Mutating a minibinder against a Moorena arabinose-binding domain

The target was the alpha-L-arabinofuranosidase B arabinose-binding domain-containing protein from Moorena.

Target sequence, possibly one domain of the protein: MEKEMMNSSFQSVNYPDRYIRHKGFMFYIEPIRSELDQQDASFVLVPGLDNEAYFSFRSVNYPDHFLRHQNYEIKLHTSDGSDLFRKDATFKIVPGLYGNGGFSFESINYPGYYIRHQNYQLYLHQSDGSELFKRDTTFSIVKGFIQ

Starting minibinder sequence: MKDKPFKVEILEKKGDKYKARVTASNGEVKEMDLEIEGDLVIVTLSDGFKDPKYNYTLALLAALAVAPGANFELIQ

Predicted starting complex, target first:
Amino acid sequence: MEKEMMNSSFQSVNYPDRYIRHKGFMFYIEPIRSELDQQDASFVLVPGLDNEAYFSFRSVNYPDHFLRHQNYEIKLHTSDGSDLFRKDATFKIVPGLYGNGGFSFESINYPGYYIRHQNYQLYLHQSDGSELFKRDTTFSIVKGFIQ
Amino acid sequence: MKDKPFKVEILEKKGDKYKARVTASNGEVKEMDLEIEGDLVIVTLSDGFKDPKYNYTLALLAALAVAPGANFELIQ
Repeated sequence: MEKEMMNSSFQSVNYPDRYIRHKGFMFYIEPIRSELDQQDASFVLVPGLDNEAYFSFRSVNYPDHFLRHQNYEIKLHTSDGSDLFRKDATFKIVPGLYGNGGFSFESINYPGYYIRHQNYQLYLHQSDGSELFKRDTTFSIVKGFIQ
Repeated sequence: MKDKPFKVEILEKKGDKYKARVTASNGEVKEMDLEIEGDLVIVTLSDGFKDPKYNYTLALLAALAVAPGANFELIQ
């Protein structure tokens, strides 16, 4: 039976009651409660805008918007068609840096930089090798709250 | 939307063993065998994609299709 790819949500491994969600076109990890929270926390893994062998993250409730880094913050934006935007929105999904399962999201144009939470907001930061950084960058990829 | 999604099709399920057909965004198709062992999905791909970057990508997507939230290991 043929099956289209399901929507995904991203659970923090060190704050397992929190999931990646957009809010005000910025990104956070938060508990997901309302239907709006569920929509904000649901994404489609699509072929990367800069490299189809990697990934971009398209919002379910803003279906022309993608997760991208800008000024080391993580933002939800529409593509402006530029090469820069395509690169900023393309990530490798790699084994979680914490090493106990899960996944981390490495920028293709900033090698060694990963999506991480800090004070419950998402940033693009370079690994410092610390256990905290490894935990902050590790997420489970789960069935999206909205299908 | 202009993006062509990845495709994962479960062809067989026998207990904790699965066979999947995966389609890369460039249209290339491969088959993978999957076995759930506890919290791990073991994905076997004996005949890899022409661009090997797709091997991990499609194995990840296949593992998520059979067991969301699980970890996985790719064997080639």

None of these binders was made or assayed, so every structure and outcome is a computed prediction.

1. The first round applied M1Q/F6L to the starting design, the initial baseline. Both binder residues lay in a loop, where Met1 had no stable target contact and Phe6 rested against the target's Val46, Pro47 and Phe55. With these mutations present, predicted binding appeared greatly diminished, and they were discarded. The variant could not be placed reliably on the target. Leucine may have covered this hydrophobic patch less well than an aromatic ring, though its effect was not separated from that of M1Q.

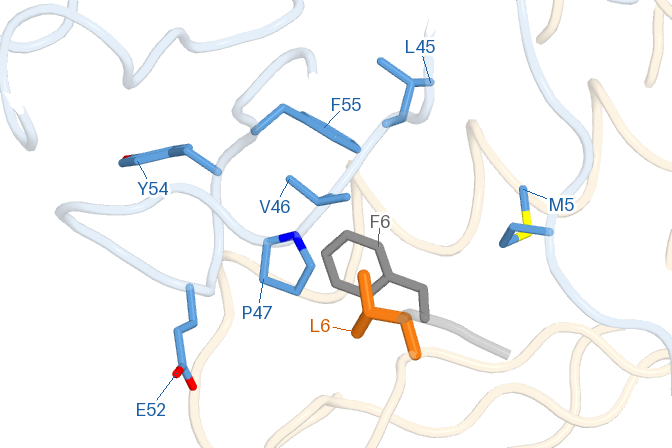
F6L overlaid on the earlier pose, with the old side chain gray, the new one orange, and target residues including Val46, Pro47 and Phe55 blue. These views use one predicted model apiece and draw its polar contacts as dashes; a bond that most other predictions lack is treated as absent in the text.

2. D3E lengthened an acidic binder loop residue that grazed the target's Val46 and Arg58. The mutation seemed to diminish predicted affinity and was dropped. Glu3 made no lasting contact with the target, but losing such faint contacts did not readily explain the decline.

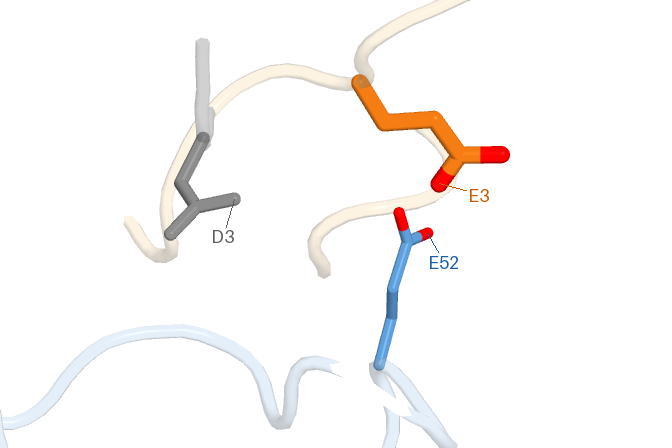
D3E near target Glu52, with the old binder laid onto the new pose.

3. M1Q/P68R changed two binder loop residues: Met1, which had no regular partner, and Pro68, which leaned on target Lys143. Next to the baseline, this variant was predicted to bind far worse, and it was set aside. No dependable binding arrangement emerged. Arginine beside a lysine could have caused charge repulsion, although M1Q might also have contributed.

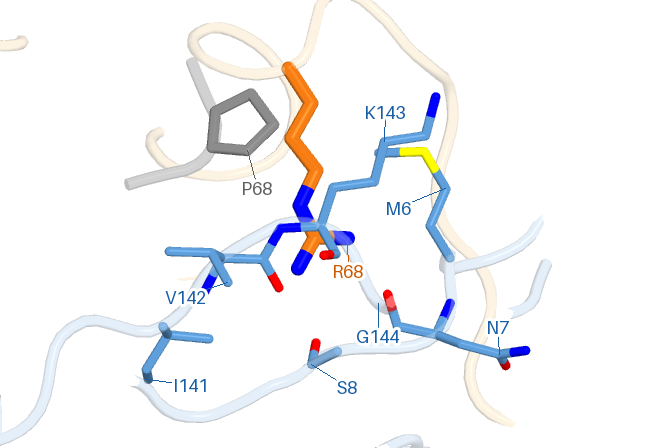
P68R overlaid on the earlier pose, near target Met6, Ile141 and Lys143.

4. D3V/G69W replaced the binder's Asp3, lightly touching target Val46 and Arg58, and its loop residue Gly69, whose backbone hydrogen-bonded to that of target Ile141. Judged against the baseline, the variant's modelled hold was much looser, so neither mutation was kept. Its position on the target was uncertain. Glycine permits backbone shapes and close approaches that tryptophan resists, which may account for part of the loss.

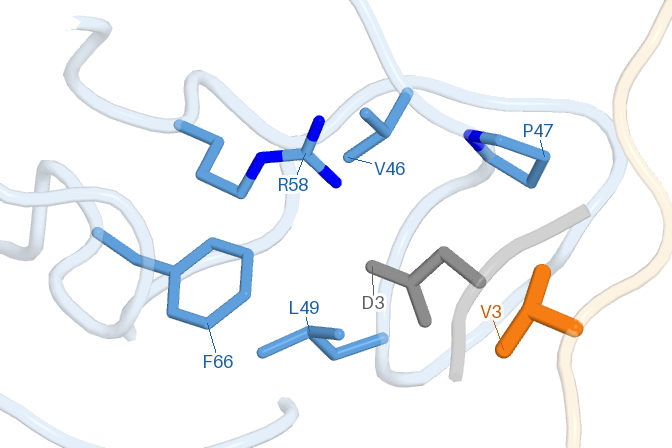
D3V overlaid on the earlier pose, near target Val46, Pro47 and Arg58.

5. E9V/F72H altered the binder's first strand, where Glu9 lay against target Glu2, and its fifth, where Phe72 met target Phe103. As a result, much of the predicted affinity was lost, and the baseline stood. No convincing complex formed in the model. The more polar histidine plausibly made a poorer partner for phenylalanine, but the valine could have mattered too.

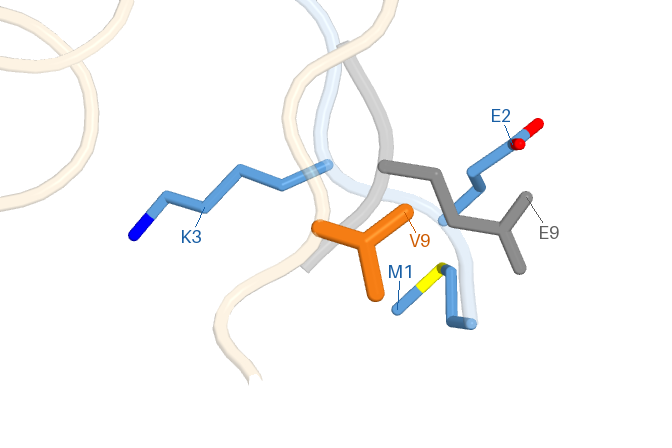
E9V with target Met1, Glu2 and Lys3.

6. A70S added a hydroxyl to a binder loop residue that just brushed target Phe103. In its presence, predicted binding appeared enhanced, and the variant became the baseline. Ser70 touched that ring just as lightly, so the contacts did not explain the gain. A small polar side chain may simply have suited the loop.

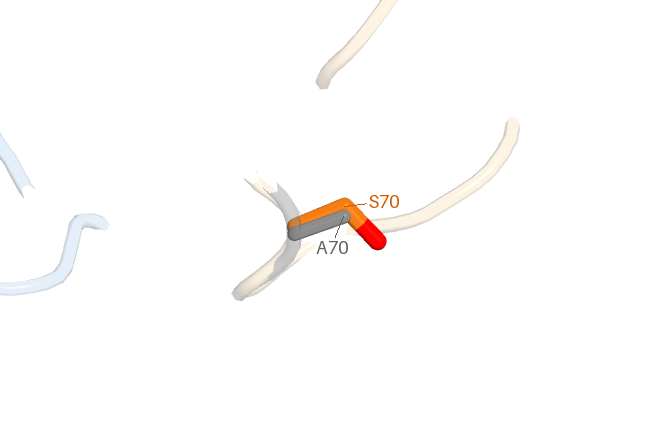
A70S, with no target residue close enough to be drawn.

7. D3R/P68D changed the charge of two binder loops. Asp3 now had no persistent target contact, while Pro68 still sat against target Lys143. The pair seemed to cut predicted affinity sharply and was rejected. No trustworthy pose was found. Since variants with either charge at position 68 had fared badly, losing proline's loop-stiffening ring was a simpler explanation than repulsion, though each carried a second mutation.

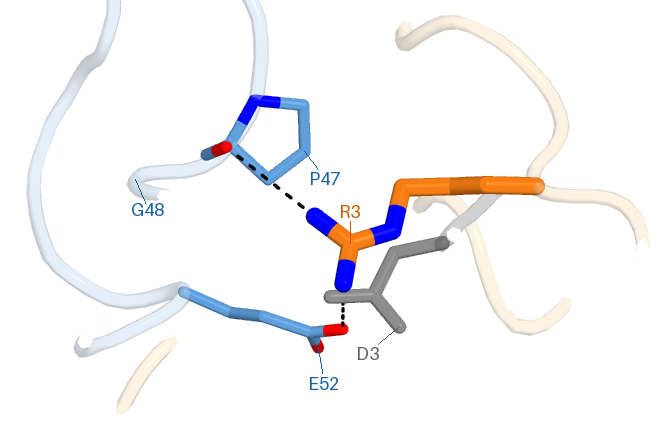
D3R with target Pro47, Gly48 and Glu52.

8. I10K/S25E replaced the binder's Ile10, a first-strand residue skimming target Met1, and its loop residue Ser25, which touched target Pro47 and hydrogen-bonded to the backbone and side chain of target Glu52. Beside the baseline, the variant bound far worse in the prediction and was abandoned. Its placement was unresolved. The new glutamate may have been repelled by target Glu52, with an unknown contribution from I10K.

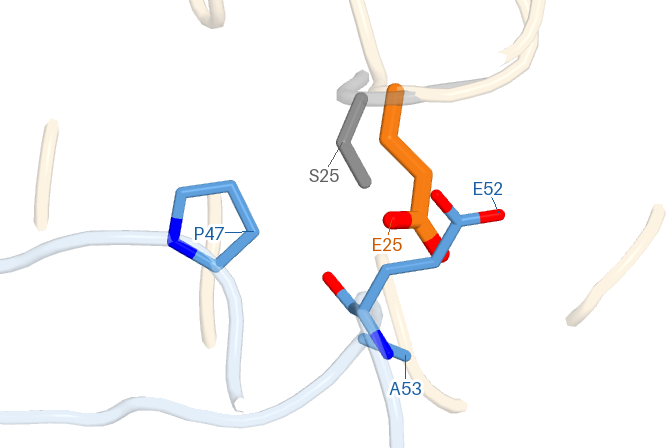
S25E overlaid on the earlier pose, near target Pro47, Glu52 and Ala53.

9. Y54S removed an aromatic ring from the binder's first helix, where Tyr54 lay across target Glu52 and Ala53. Compared with the baseline, the computed hold was far looser, and tyrosine stayed. The variant had no well-defined bound position. This lone mutation pointed directly to the tyrosine's importance, probably because serine was too short to cover the same target loop.

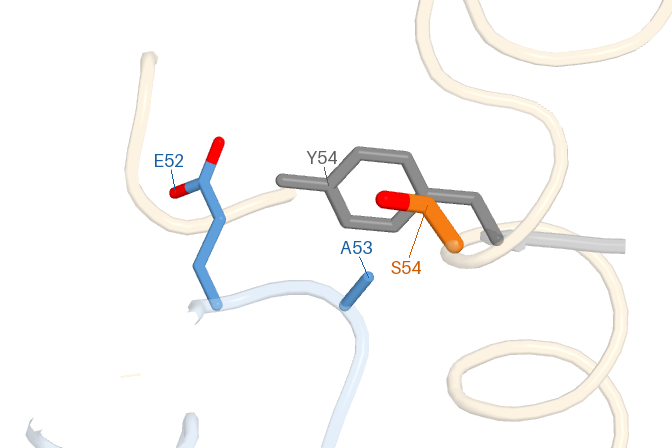
Y54S with target Glu52 and Ala53.

10. L60V/S70M shortened the binder's helical Leu60, nestled among target Phe55, Ile93 and Phe103, and enlarged its Ser70, at the fringe of that last ring. Predicted affinity fell steeply as a result, and the baseline was retained. The new contacts could not be modelled with confidence. Valine reaches less far than leucine and favors helices less, so it may have left a gap, but the helpful Ser70 had also been removed.

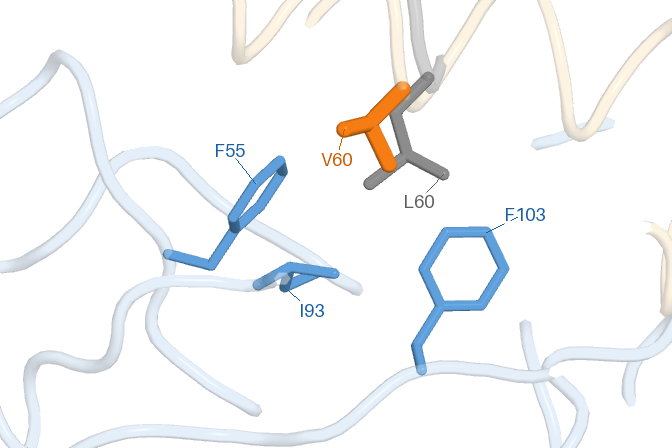
L60V with target Phe55, Ile93 and Phe103.

11. P5V/K53P exchanged the binder's loop residue Pro5, in glancing contact with target Pro47, and its first-helix residue Lys53, which rested on target Ala53 and Tyr54. With this pair, modelled binding appeared enhanced, and both joined A70S in the baseline. Val5 and Pro53 kept the same partners, while binder Lys4 gained packing and a salt bridge with target Glu52. Freeing the loop of its proline may have repositioned Lys4, although neither mutation was tried alone.

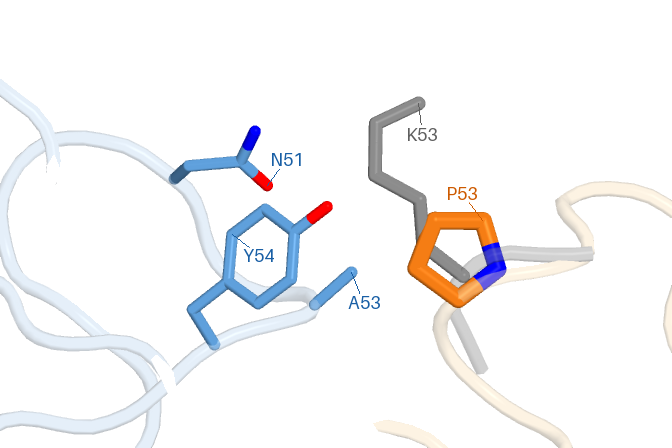
K53P with target Asn51, Ala53 and Tyr54.

12. L60W/F72H changed two binder residues that both contacted target Phe103, with Leu60 also reaching target Phe55 and Ile93. The combination seemed to weaken predicted affinity severely and was not carried forward. It yielded no reliable complex. Tryptophan may have overfilled a site that valine underfilled. However, F72H had now appeared in two poor variants and could itself have been responsible.

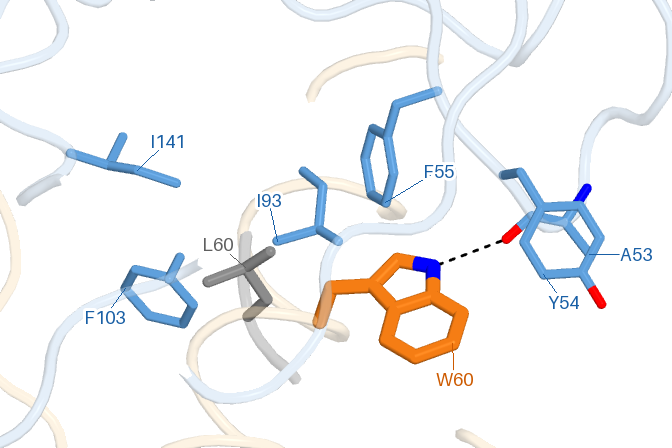
L60W among target residues including Phe55, Ile93, Phe103 and Ile141.

13. K7H/L64W replaced the binder's first-strand Lys7, lying against target Glu2, and its helical Leu64, touching target Ile141. Relative to the baseline, the variant was expected to bind much worse, and it was discarded. How it would sit on the target was unclear. A bulky indole could have wedged the helix away from the target strand, though a cost from K7H could not be excluded.

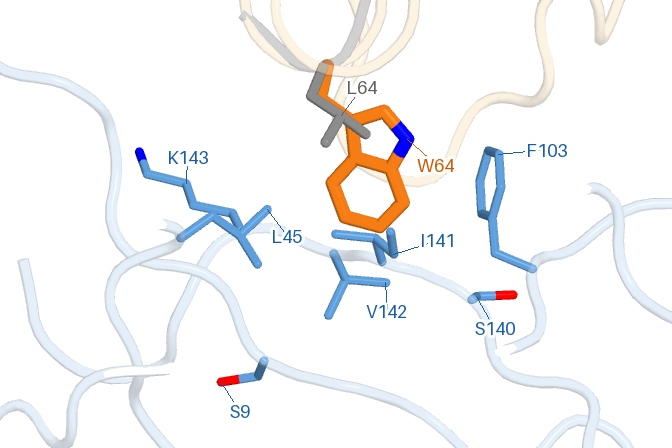
L64W overlaid on the earlier pose, near target Leu45, Phe103 and Ile141.

14. D51N/T57S neutralized the binder's loop residue Asp51, which grazed target Ala53, and trimmed its helical Thr57, which hydrogen-bonded to that alanine's backbone and touched target Phe55. Judged against the baseline, the predicted hold was firmer, and both mutations were adopted. Asn51 and Ser57 preserved those contacts. Binder Tyr56 now reached target Pro95 and binder Leu60 reached target Ile141, while binder Glu9 lost contact with target Met1. Removing a methyl group perhaps let the helix settle closer, but the charge change may equally have helped.

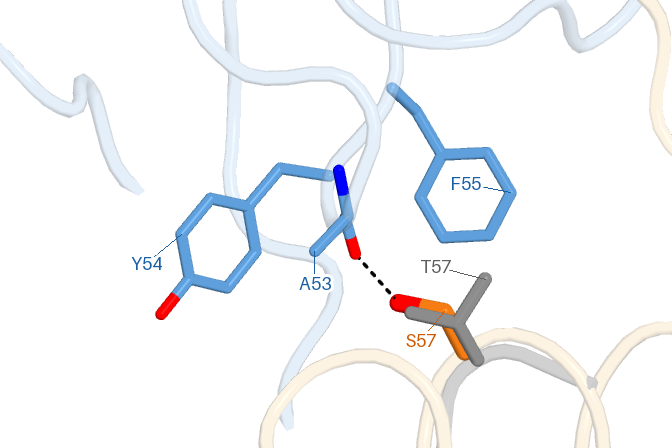
T57S with target Ala53, Tyr54 and Phe55.

15. S57Y put a large ring where the binder's Ser57 hydrogen-bonded to the backbone of target Ala53 and met target Phe55. As a result, a great deal of computed affinity was lost, and serine remained. No credible pose was obtained. Threonine and serine had both fitted here, suggesting a tight space where tyrosine would clash and hold its hydroxyl too far out to make the same bond.

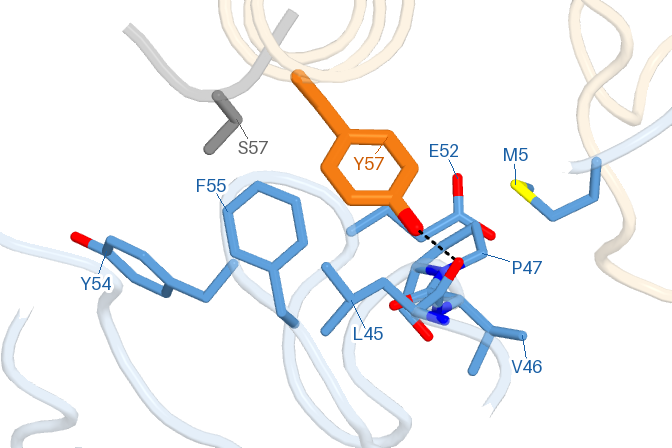
S57Y among target residues including Leu45, Pro47 and Phe55.

16. S25Q lengthened the binder loop residue that touched target Pro47 and hydrogen-bonded to target Glu52. In its presence, predicted binding appeared essentially unaffected, and the baseline did not change. Gln25 touched both residues without the hydrogen bond. Binder Met1 gained contact with target Arg58, and binder Phe6 with target Leu45. Meanwhile, binder Tyr54 parted from target Glu52, and binder Leu60 from target Phe55 and Ile141. These shifts may have cancelled out, and the hydrogen bond seemed dispensable.

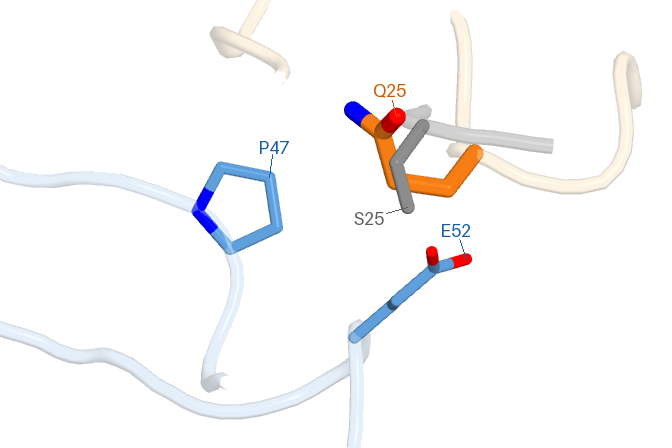
S25Q with target Pro47 and Glu52.

17. V29T/P53A changed the binder's third-strand Val29, which had no consistent target contact, and its helical Pro53, which by now rested only on target Tyr54. The pair seemed to leave predicted affinity about intact and was not adopted. Binder Thr29 likewise found no partner, and binder Ala53 kept the contact with target Tyr54. Proline's rigidity was therefore probably unnecessary here.

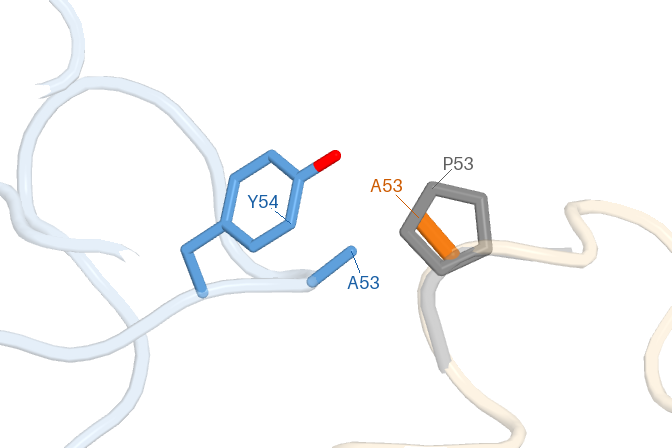
P53A with target Ala53 and Tyr54.

The best design was the baseline from round 14, carrying P5V/D51N/K53P/T57S/A70S. It was predicted to bind far better than the starting design, with a confidently modelled interface.

Final sequence: MKDKVFKVEILEKKGDKYKARVTASNGEVKEMDLEIEGDLVIVTLSDGFKNPPYNYSLALLAALAVAPGSNFELIQ

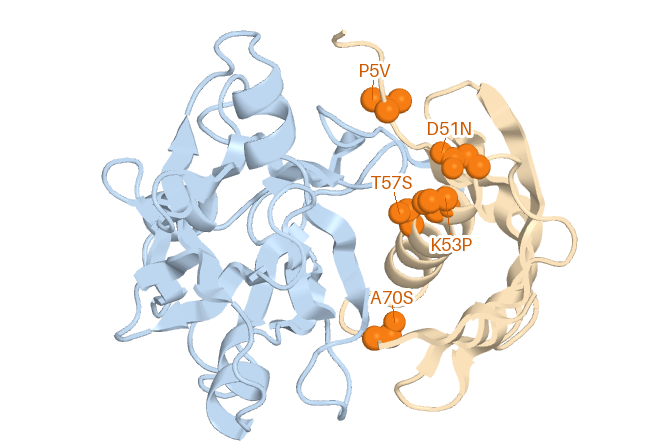
The final complex, with the target pale blue, the binder pale orange and the side chains that differ from the start as orange spheres.

The predictions favored a binder that covered the target's hydrophobic strands with closely fitted side chains. On the binder, that meant leucines at 60, 61 and 64, facing target Met5, Leu45, Phe55, Ile93, Phe103 and Ile141. Around them lay the binder's aromatic residues: Phe6 on target Val46, Pro47 and Phe55, Tyr54 on target Glu52 and Ala53, Tyr56 on target Pro95, and Phe72 on target Phe103.

They also favored a small hydroxyl side chain at binder position 57, bonding to the backbone of target Ala53, and serine at 70. The binder's Pro68, Gly69 and Asn71 lined one edge, the latter two hydrogen-bonding to the target backbone, while its Lys4 paired with target Glu52. Binder position 25 accepted serine or glutamine, and 53 accepted proline or alanine.

The clearest changes to avoid, each predicted to be harmful alone, were shrinking binder Tyr54 to serine, placing tyrosine at 57 and, less severely, D3E. Paired mutations suggested further caution about resizing the binder's Phe6, Leu60, Leu64 or Gly69, making its Phe72 more polar, charging position 68, or putting an acid at 25 beside target Glu52.